# Side-chain swaps in a minibinder against AdaA

The target is the bacterial bifunctional transcriptional activator/DNA repair enzyme AdaA.

Target sequence: MTFYESKIQQIKERCYSNDKQLETVIATKNYIENHYETTLNLDFLSHIRFTSKYHLLRLFKKYYGMTPRQYLIDIRIAKSKEQLKNGMSVTETCFAVGFESLGSFSALFKVKTGKSPSEYQKEQLSRSI

Starting binder sequence: DILEEIKEAMEDEDYENLKDYYEAYEGQLKKAEKSGYPEEYVKEARKLVKKLKARMEEVKKEEEEAAQ

Modelled complex:
Amino acid sequence: MTFYESKIQQIKERCYSNDKQLETVIATKNYIENHYETTLNLDFLSHIRFTSKYHLLRLFKKYYGMTPRQYLIDIRIAKSKEQLKNGMSVTETCFAVGFESLGSFSALFKVKTGKSPSEYQKEQLSRSI
Amino acid sequence: DILEEIKEAMEDEDYENLKDYYEAYEGQLKKAEKSGYPEEYVKEARKLVKKLKARMEEVKKEEEEAAQ
């Protein structure tokens, strides 16, 4: 194998490895997007992708800059804003989008939006003219 | 590298995300111990994983109190 052929082989191996990593991350992202209201955790996500929790967590952060859990939270908060705007109660919204704790939901919602869920809803419904 | 990752993880405020971090790093640390990784590095990582577990439990307690 010539020096030139050896360099090309190294590039191909790197590209193939990156393709596999990207495939894993995209599949995980899609699964979260389509099942966000269900119980999802790193155990389950890594199991269905046939990888370790450590590996999946690192890959997802590498490509998206956040963990699978952080991405799940972002989606759930976005969906909860829609339900609150439509008049669903704070408690109903919390559990409908997949949160398991009102305290956790309220805190995360405030971190992500700057307002509590009830403050957000009150503001949105007062603007519905 | 992994030491810096654990330090960053401790800044998280979500119990379930901290639990994900803890389980991932604890598993990786056990593999490193069995592989004969440098003992000084393993000791440092173990200290950080213990701190991460303590942080995780602290956040869980805070979330339980907020739900009352």
């Amino acid at each position: 194998m010539t020096f030139y052929e050896s360099k090309i082989q190294q590039i191909k191996e790197r590209c193939y490895s990156n393709d596999k990593q990207l495939e894993t991350v995209i599949a995980t992202k899609n699964y979260i997007e389509n099942h966000y209201e269900t119980t999802l955790n790193l155990d389950f996500l890594s199991h269905i992708r046939f990888t370790s929790k450590y590996h999946l967590l690192r890959l997802f952060k590498k490509y998206y800059g956040m963990t699978p859990r952080q991405y799940l939270i972002d989606i759930r908060i976005a969906k909860s804003k829609e339900q609150l705007k439509n008049g669903m109660s704070v408690t109903e919204t919390c559990f409908a989008v997949g949160f398991e704790s009102l305290g956790s939901f309220s805190a995360l919602f405030k971190v992500k939006t700057g307002k509590s869920p009830s403050e957000y809803q009150k503001e949105q419904l007062s603007r519905s003219i | 590298d992994i030491l810096e990752e654990i330090k960053e993880a401790m800044e998280d405020e979500d119990y379930e995300n901290l639990k994900d971090y803890y389980e991932a790093y604890e598993g990786q640390l056990k593999k490193a111990e069995k592989s004969g990784y440098p003992e000084e590095y393993v000791k440092e990582a173990r200290k950080l994983v213990k701190k991460l577990k303590a942080r995780m439990e602290e956040v869980k307690k805070e979330e339980e109190e907020a739900a009352q």

All structures and binding effects described here come from a predictive model, and none from laboratory measurement.

## Helix 2 along the target surface

The first variant carries E16→L, in helix 2 of the binder, where the glutamate rests against target R69. The swap is predicted to improve binding, and this design becomes the current lead. Leucine keeps the contact, but R69 now forms its salt bridge with binder D20 instead of D14. Binder D14 meets target L108, and binder N17 loses its packing against target T67. Removing a competing negative charge may free the arginine to pair with D20.

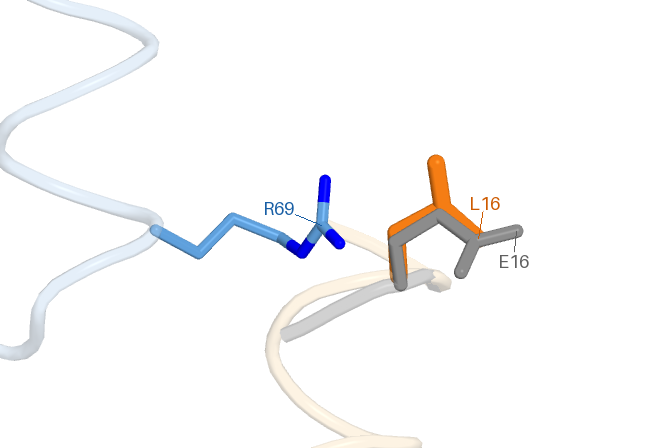
The E16→L swap beside target R69, with the old side chain in gray, the new one in orange and the target in blue. Only one of the repeated predictions is pictured each time, with dashes for its possible hydrogen bonds; some don't hold up in repeat predictions, and the text doesn't count them.

Binder Y21 lies against target L57 and T67, and Y21→Q replaces its ring with a neutral amide. The modelled interaction gets weaker, so tyrosine stays. The binder can no longer be placed reliably, which leaves no contacts to show what glutamine fails to supply.

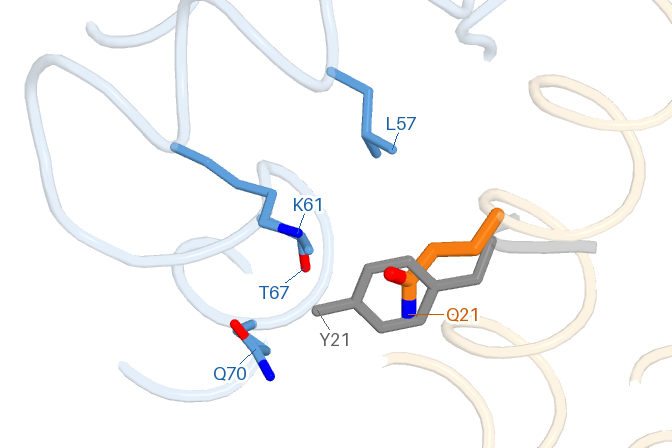
Y21→Q with target L57, K61, T67 and Q70.

N17→D puts a charge on a binder residue that hydrogen-bonds to target T67 and leans on R69. This variant is less likely to bind, by the model, and is set aside. Aspartate forms a salt bridge with target R69 and a hydrogen bond with Q70, but the bond to T67 disappears, and R69 trades binder D20 for D14. Asparagine probably fits better because it can donate a hydrogen bond and does not compete for the arginine.

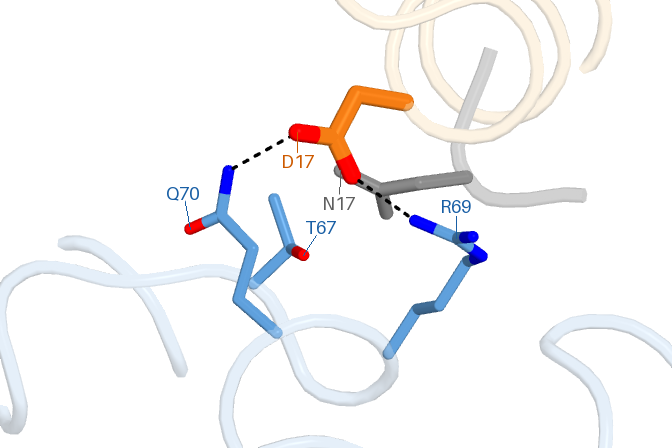
N17→D among target T67, R69 and Q70.

Farther along the helix, A24→V enlarges a small side chain tucked against target K53 and Y54. The swap is predicted to impair binding and is not kept. Valine touches the same residues, so the contacts offer no explanation, although its branched shape may crowd the site or suit the helix less well.

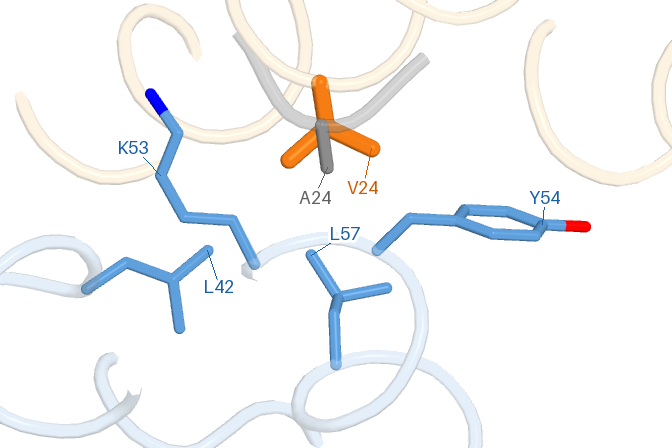
A24→V facing target L42, K53, Y54 and L57.

## Around the margins of the interface

In helix 3, E63→L alters a binder residue that only grazes target S104. The result is expected to be a weaker binder, and glutamate is retained. Leucine makes equally marginal contact, while binder D14 loses touch with target L108. The cause is unclear, but a hydrophobic side chain probably gains little where it has so little to cover.

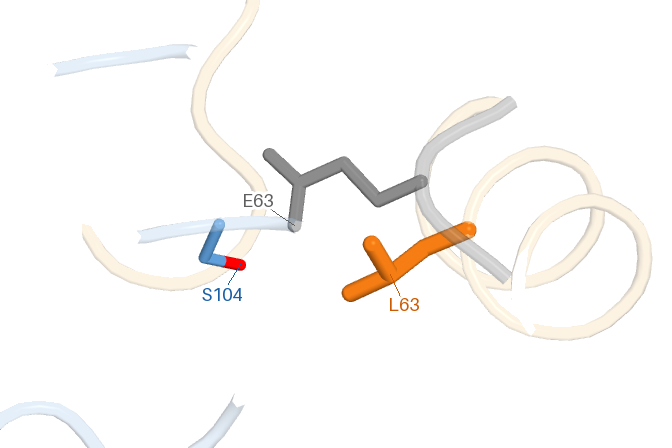
E63→L near target S104.

E8→Q removes a charge from helix 1, at a position that just brushes target K61 in the current lead. Predicted binding is essentially unchanged, and the swap is not adopted. Glutamine has no consistent partner on the target, suggesting that the glancing contact contributes little.

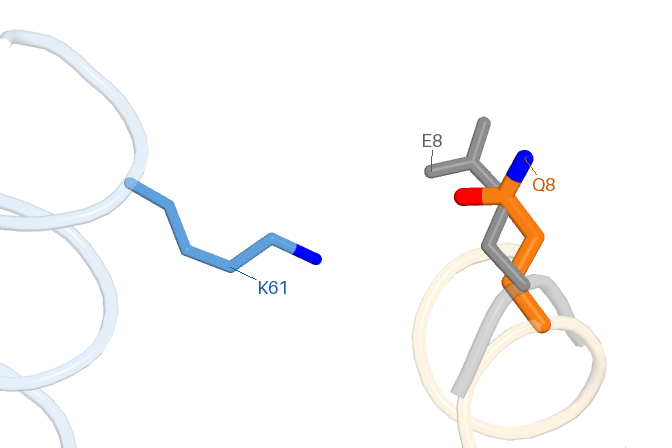
E8→Q near target K61.

Binder G27, in helix 2, has no lasting contact with the target, and G27→E gives it a long acidic side chain. The modelled interaction gets much stronger, making this variant the current lead. The glutamate settles against target S52 and K53 and hydrogen-bonds to the backbone of K53 and Y54. Binder E5 also gains a hydrogen bond to target Y54, while binder E23 loses its salt bridge with target K53. Target K53 and Y54 begin a helix, where backbone NH groups typically lack partners, so the carboxylate probably caps that helix. Replacing glycine may also steady the binder's own helix.

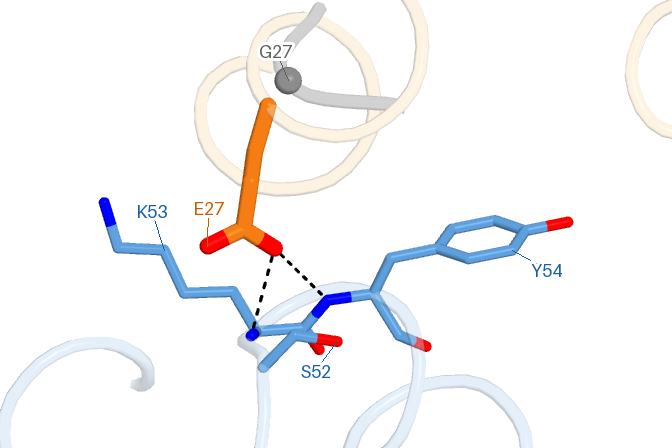
G27→E with target S52, K53 and Y54.

E13→D shortens an acidic residue in the binder loop preceding helix 2, where it makes no regular contact with the target. The model finds this variant about as likely to bind, and the current lead stands. Aspartate does not engage the target either, consistent with a conservative change outside the interface.

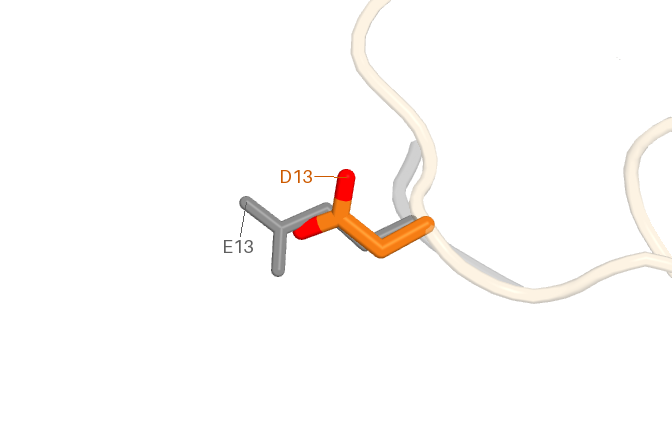
E13→D, with no target residue close enough to be drawn.

## The pocket near target L42

Binder D20 sits against target L42, hydrogen-bonds to its backbone and forms a salt bridge with target R69. D20→W substitutes a large aromatic group. It is predicted to weaken binding greatly and is discarded. No dependable arrangement of the complex emerges, plausibly because tryptophan is bulky and cannot reproduce the carboxylate's polar interactions.

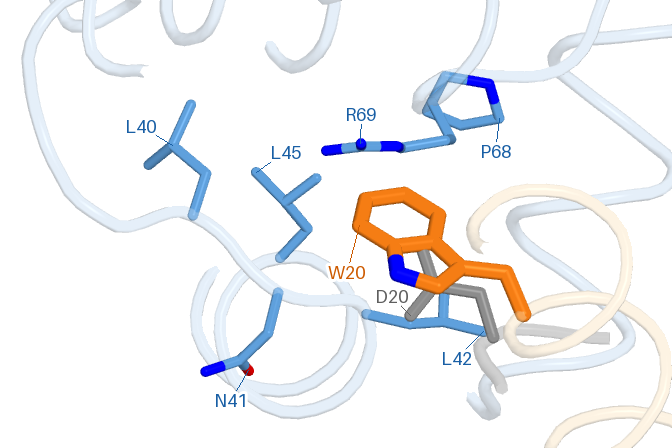
D20→W surrounded by target L40, N41, L42, L45, P68 and R69.

D20→F puts a smaller, wholly nonpolar ring in place of the same link to target L42 and R69. This variant is far less likely to bind, by the model, so aspartate remains. Its position on the target is again uncertain. Together, the aromatic swaps suggest that the site needs a compact, charged hydrogen-bond acceptor, despite the neighbouring leucine.

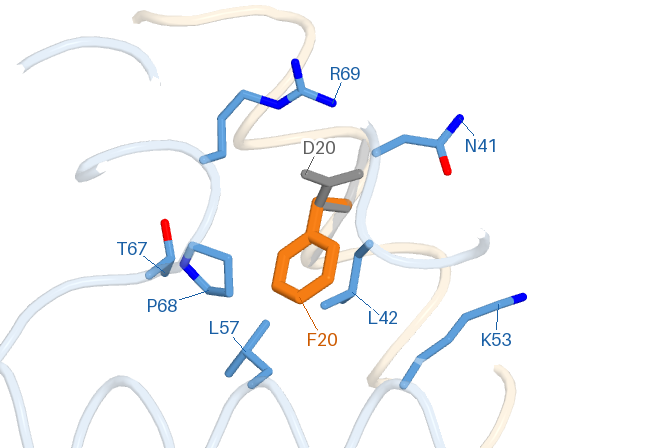
D20→F laid onto the earlier design's pose, with target residues including N41, L42, T67 and R69.

## Helix 2 from target S52 to R69

Binder Q28 rests on target Y54, and Q28→E adds a negative charge with little change in shape. The modelled interaction weakens, and the swap is dropped. Position 28 still meets Y54, but neighbouring binder E27 loses its hydrogen bond to the Y54 backbone and exchanges its packing against target K53 for a salt bridge. Repulsion between adjacent carboxylates may push E27 out of its capping position.

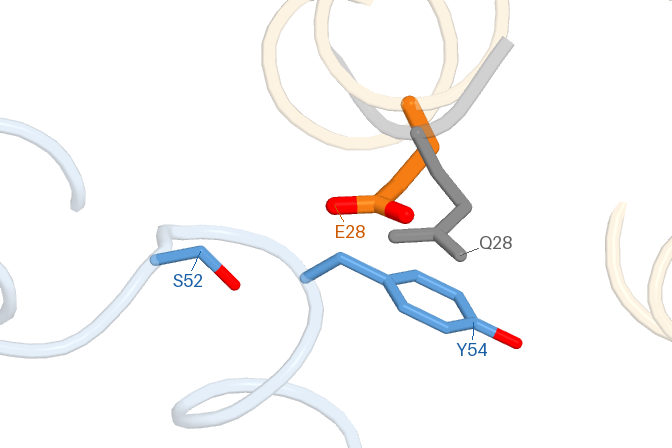
Q28→E beside target S52 and Y54.

Y21→E places an acid where the binder's tyrosine covers target L57 and T67. The swap is predicted to strengthen binding and joins L16 and E27 in the current lead. Glutamate preserves those contacts, binder A24 and Y25 now reach target L57, and binder N17 meets target Q70. A slimmer side chain may let the helix sit closer, but size alone cannot be the reason, since the similarly sized glutamine is predicted to impair binding. The charge probably matters too, perhaps through attraction to nearby target K61, although no salt bridge appears.

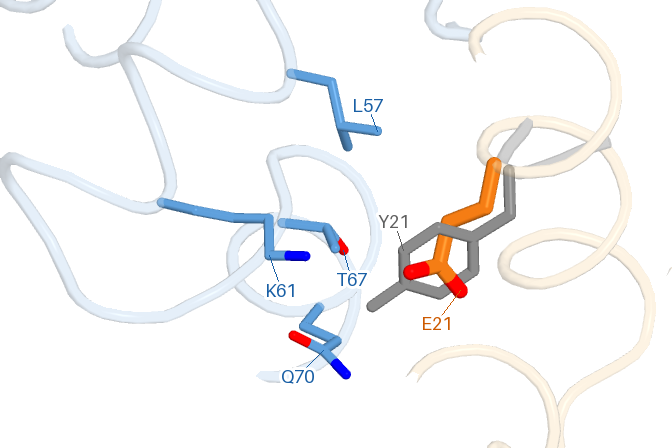
Y21→E with target L57, K61, T67 and Q70.

E27→Q neutralizes the binder side chain that lies against target S52 and K53 and bonds to the backbone of K53 and Y54. The variant is expected to be a much weaker binder and is not carried forward. Glutamine only skims S52 and K53, without the backbone bonds. Binder D20 also loses its bond to target L42, and binder E21 and Y25 part from target L57. New salt bridges, from binder E21 to target K61 and binder E23 to target K53, do not compensate. This suggests that position 27 works chiefly through its carboxylate, beyond any benefit of replacing glycine.

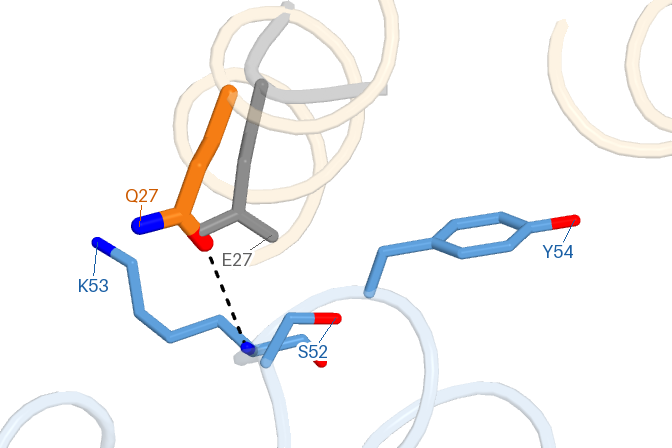
E27→Q at target S52, K53 and Y54.

L16→E restores the starting residue where the binder's leucine leans on target R69. The reversal is predicted to impair binding, so leucine is kept. Glutamate still touches R69, but the arginine's salt bridge moves from binder D20 back to D14. This supports the inference that an extra acid here diverts R69 from its more useful partner.

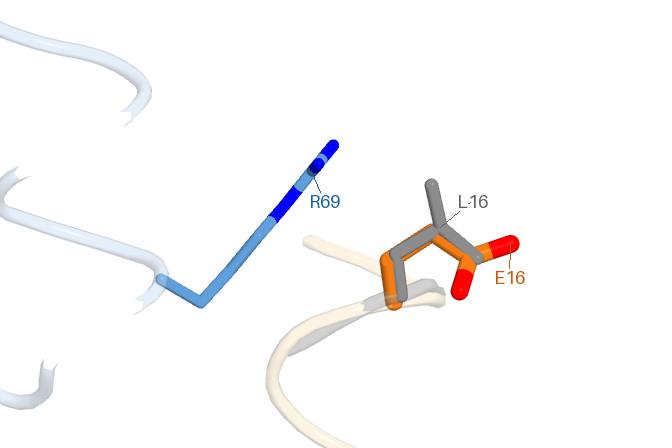
L16→E against target R69.

## The surroundings of target Y54

K31→Q removes a positive charge from a helix 2 residue in faint contact with target S52. The modelled interaction stays about the same, and so does the current lead. Glutamine makes no persistent contact, which suggests that this position lies beyond the working part of the interface.

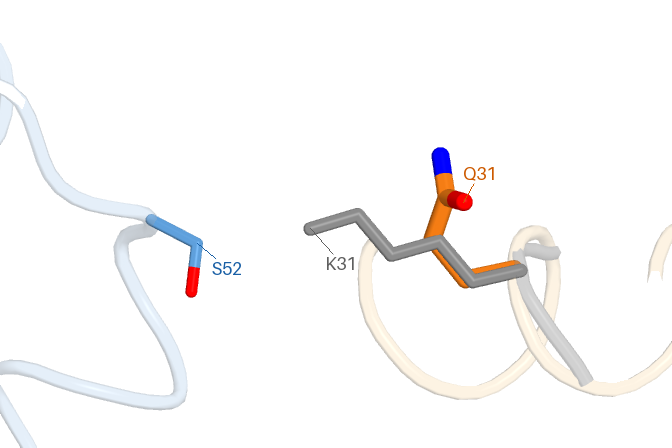
K31→Q near target S52.

The ring of binder Y25 lies against target Y54 and L57, and Y25→Q exchanges it for a flexible polar chain. Binding is predicted to weaken sharply, and tyrosine is retained. The model finds no trustworthy placement for this variant. The aromatic and aliphatic patch on the target probably needs a broader nonpolar surface than glutamine offers.

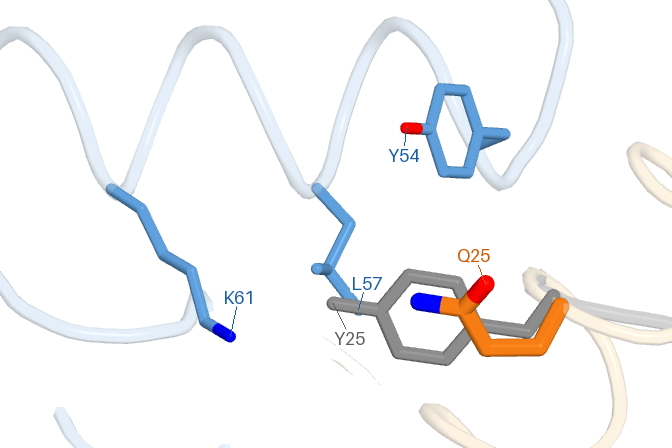
Y25→Q with target Y54, L57 and K61.

In helix 1, E5→D shortens the binder side chain that hydrogen-bonds to target Y54. By the model, the variant is less likely to bind, and it is passed over. Aspartate makes only fleeting contact with target Y54, R58 and K61. Binder A24 loses target L57, while binder E27 loses target S52 and its bond to the Y54 backbone. With charge unchanged, reach is the likely issue.

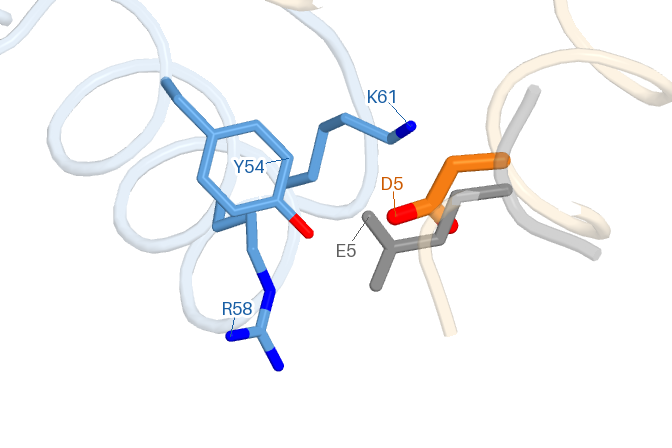
E5→D near target Y54, R58 and K61.

A24→N introduces a larger, polar side chain where the binder's alanine nestles among target K53, Y54 and L57. The modelled interaction gets far weaker, so alanine stays. The complex has no well-defined geometry to inspect. Taken with valine, this points to a tight site, in which an amide may pay an added cost for being buried without hydrogen-bond partners.

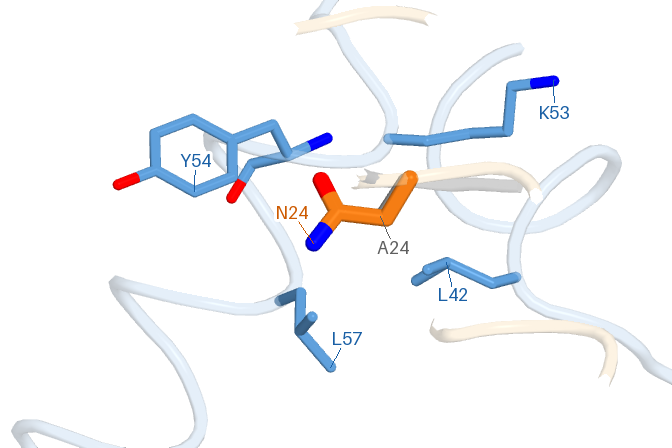
A24→N laid onto the earlier design's pose, with target L42, K53, Y54 and L57.

## The interface as a whole

The best design overall combines E16→L, Y21→E and G27→E. It is expected to be a much stronger binder than the starting design, and its interface is predicted with confidence.

Final binder sequence: DILEEIKEAMEDEDYLNLKDEYEAYEEQLKKAEKSGYPEEYVKEARKLVKKLKARMEEVKKEEEEAAQ

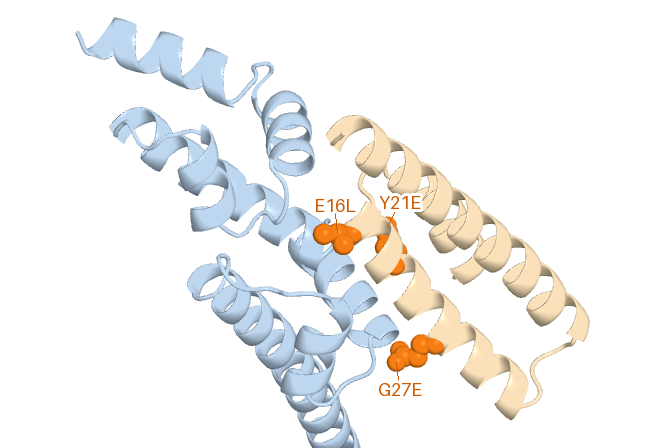
The final complex, with the target in pale blue, the binder in pale orange and the side chains that differ from the start as orange spheres.

The predictions favor a binder whose helix 2 is anchored by acids that reach the target's backbone: glutamate at 27 for target K53 and Y54, and aspartate at 20 for target L42, with a salt bridge to R69. Beside that arginine, they prefer neutral binder residues, leucine at 16 and asparagine at 17. Between the anchors, they favor glutamate at 21, a small alanine at 24 and an aromatic tyrosine at 25, all meeting target L57. Around target Y54, the binder is best served by a full-length glutamate at 5 and a neutral glutamine at 28.

The same predictions argue against aromatic rings at binder position 20, larger residues at 24, glutamine at 21, 25 or 27, leucine at 63, and acids at 16, 17 or 28, where a new salt bridge comes at the expense of an anchor's contacts. Binder positions 8, 13 and 31 appear indifferent to the mild swaps tried there.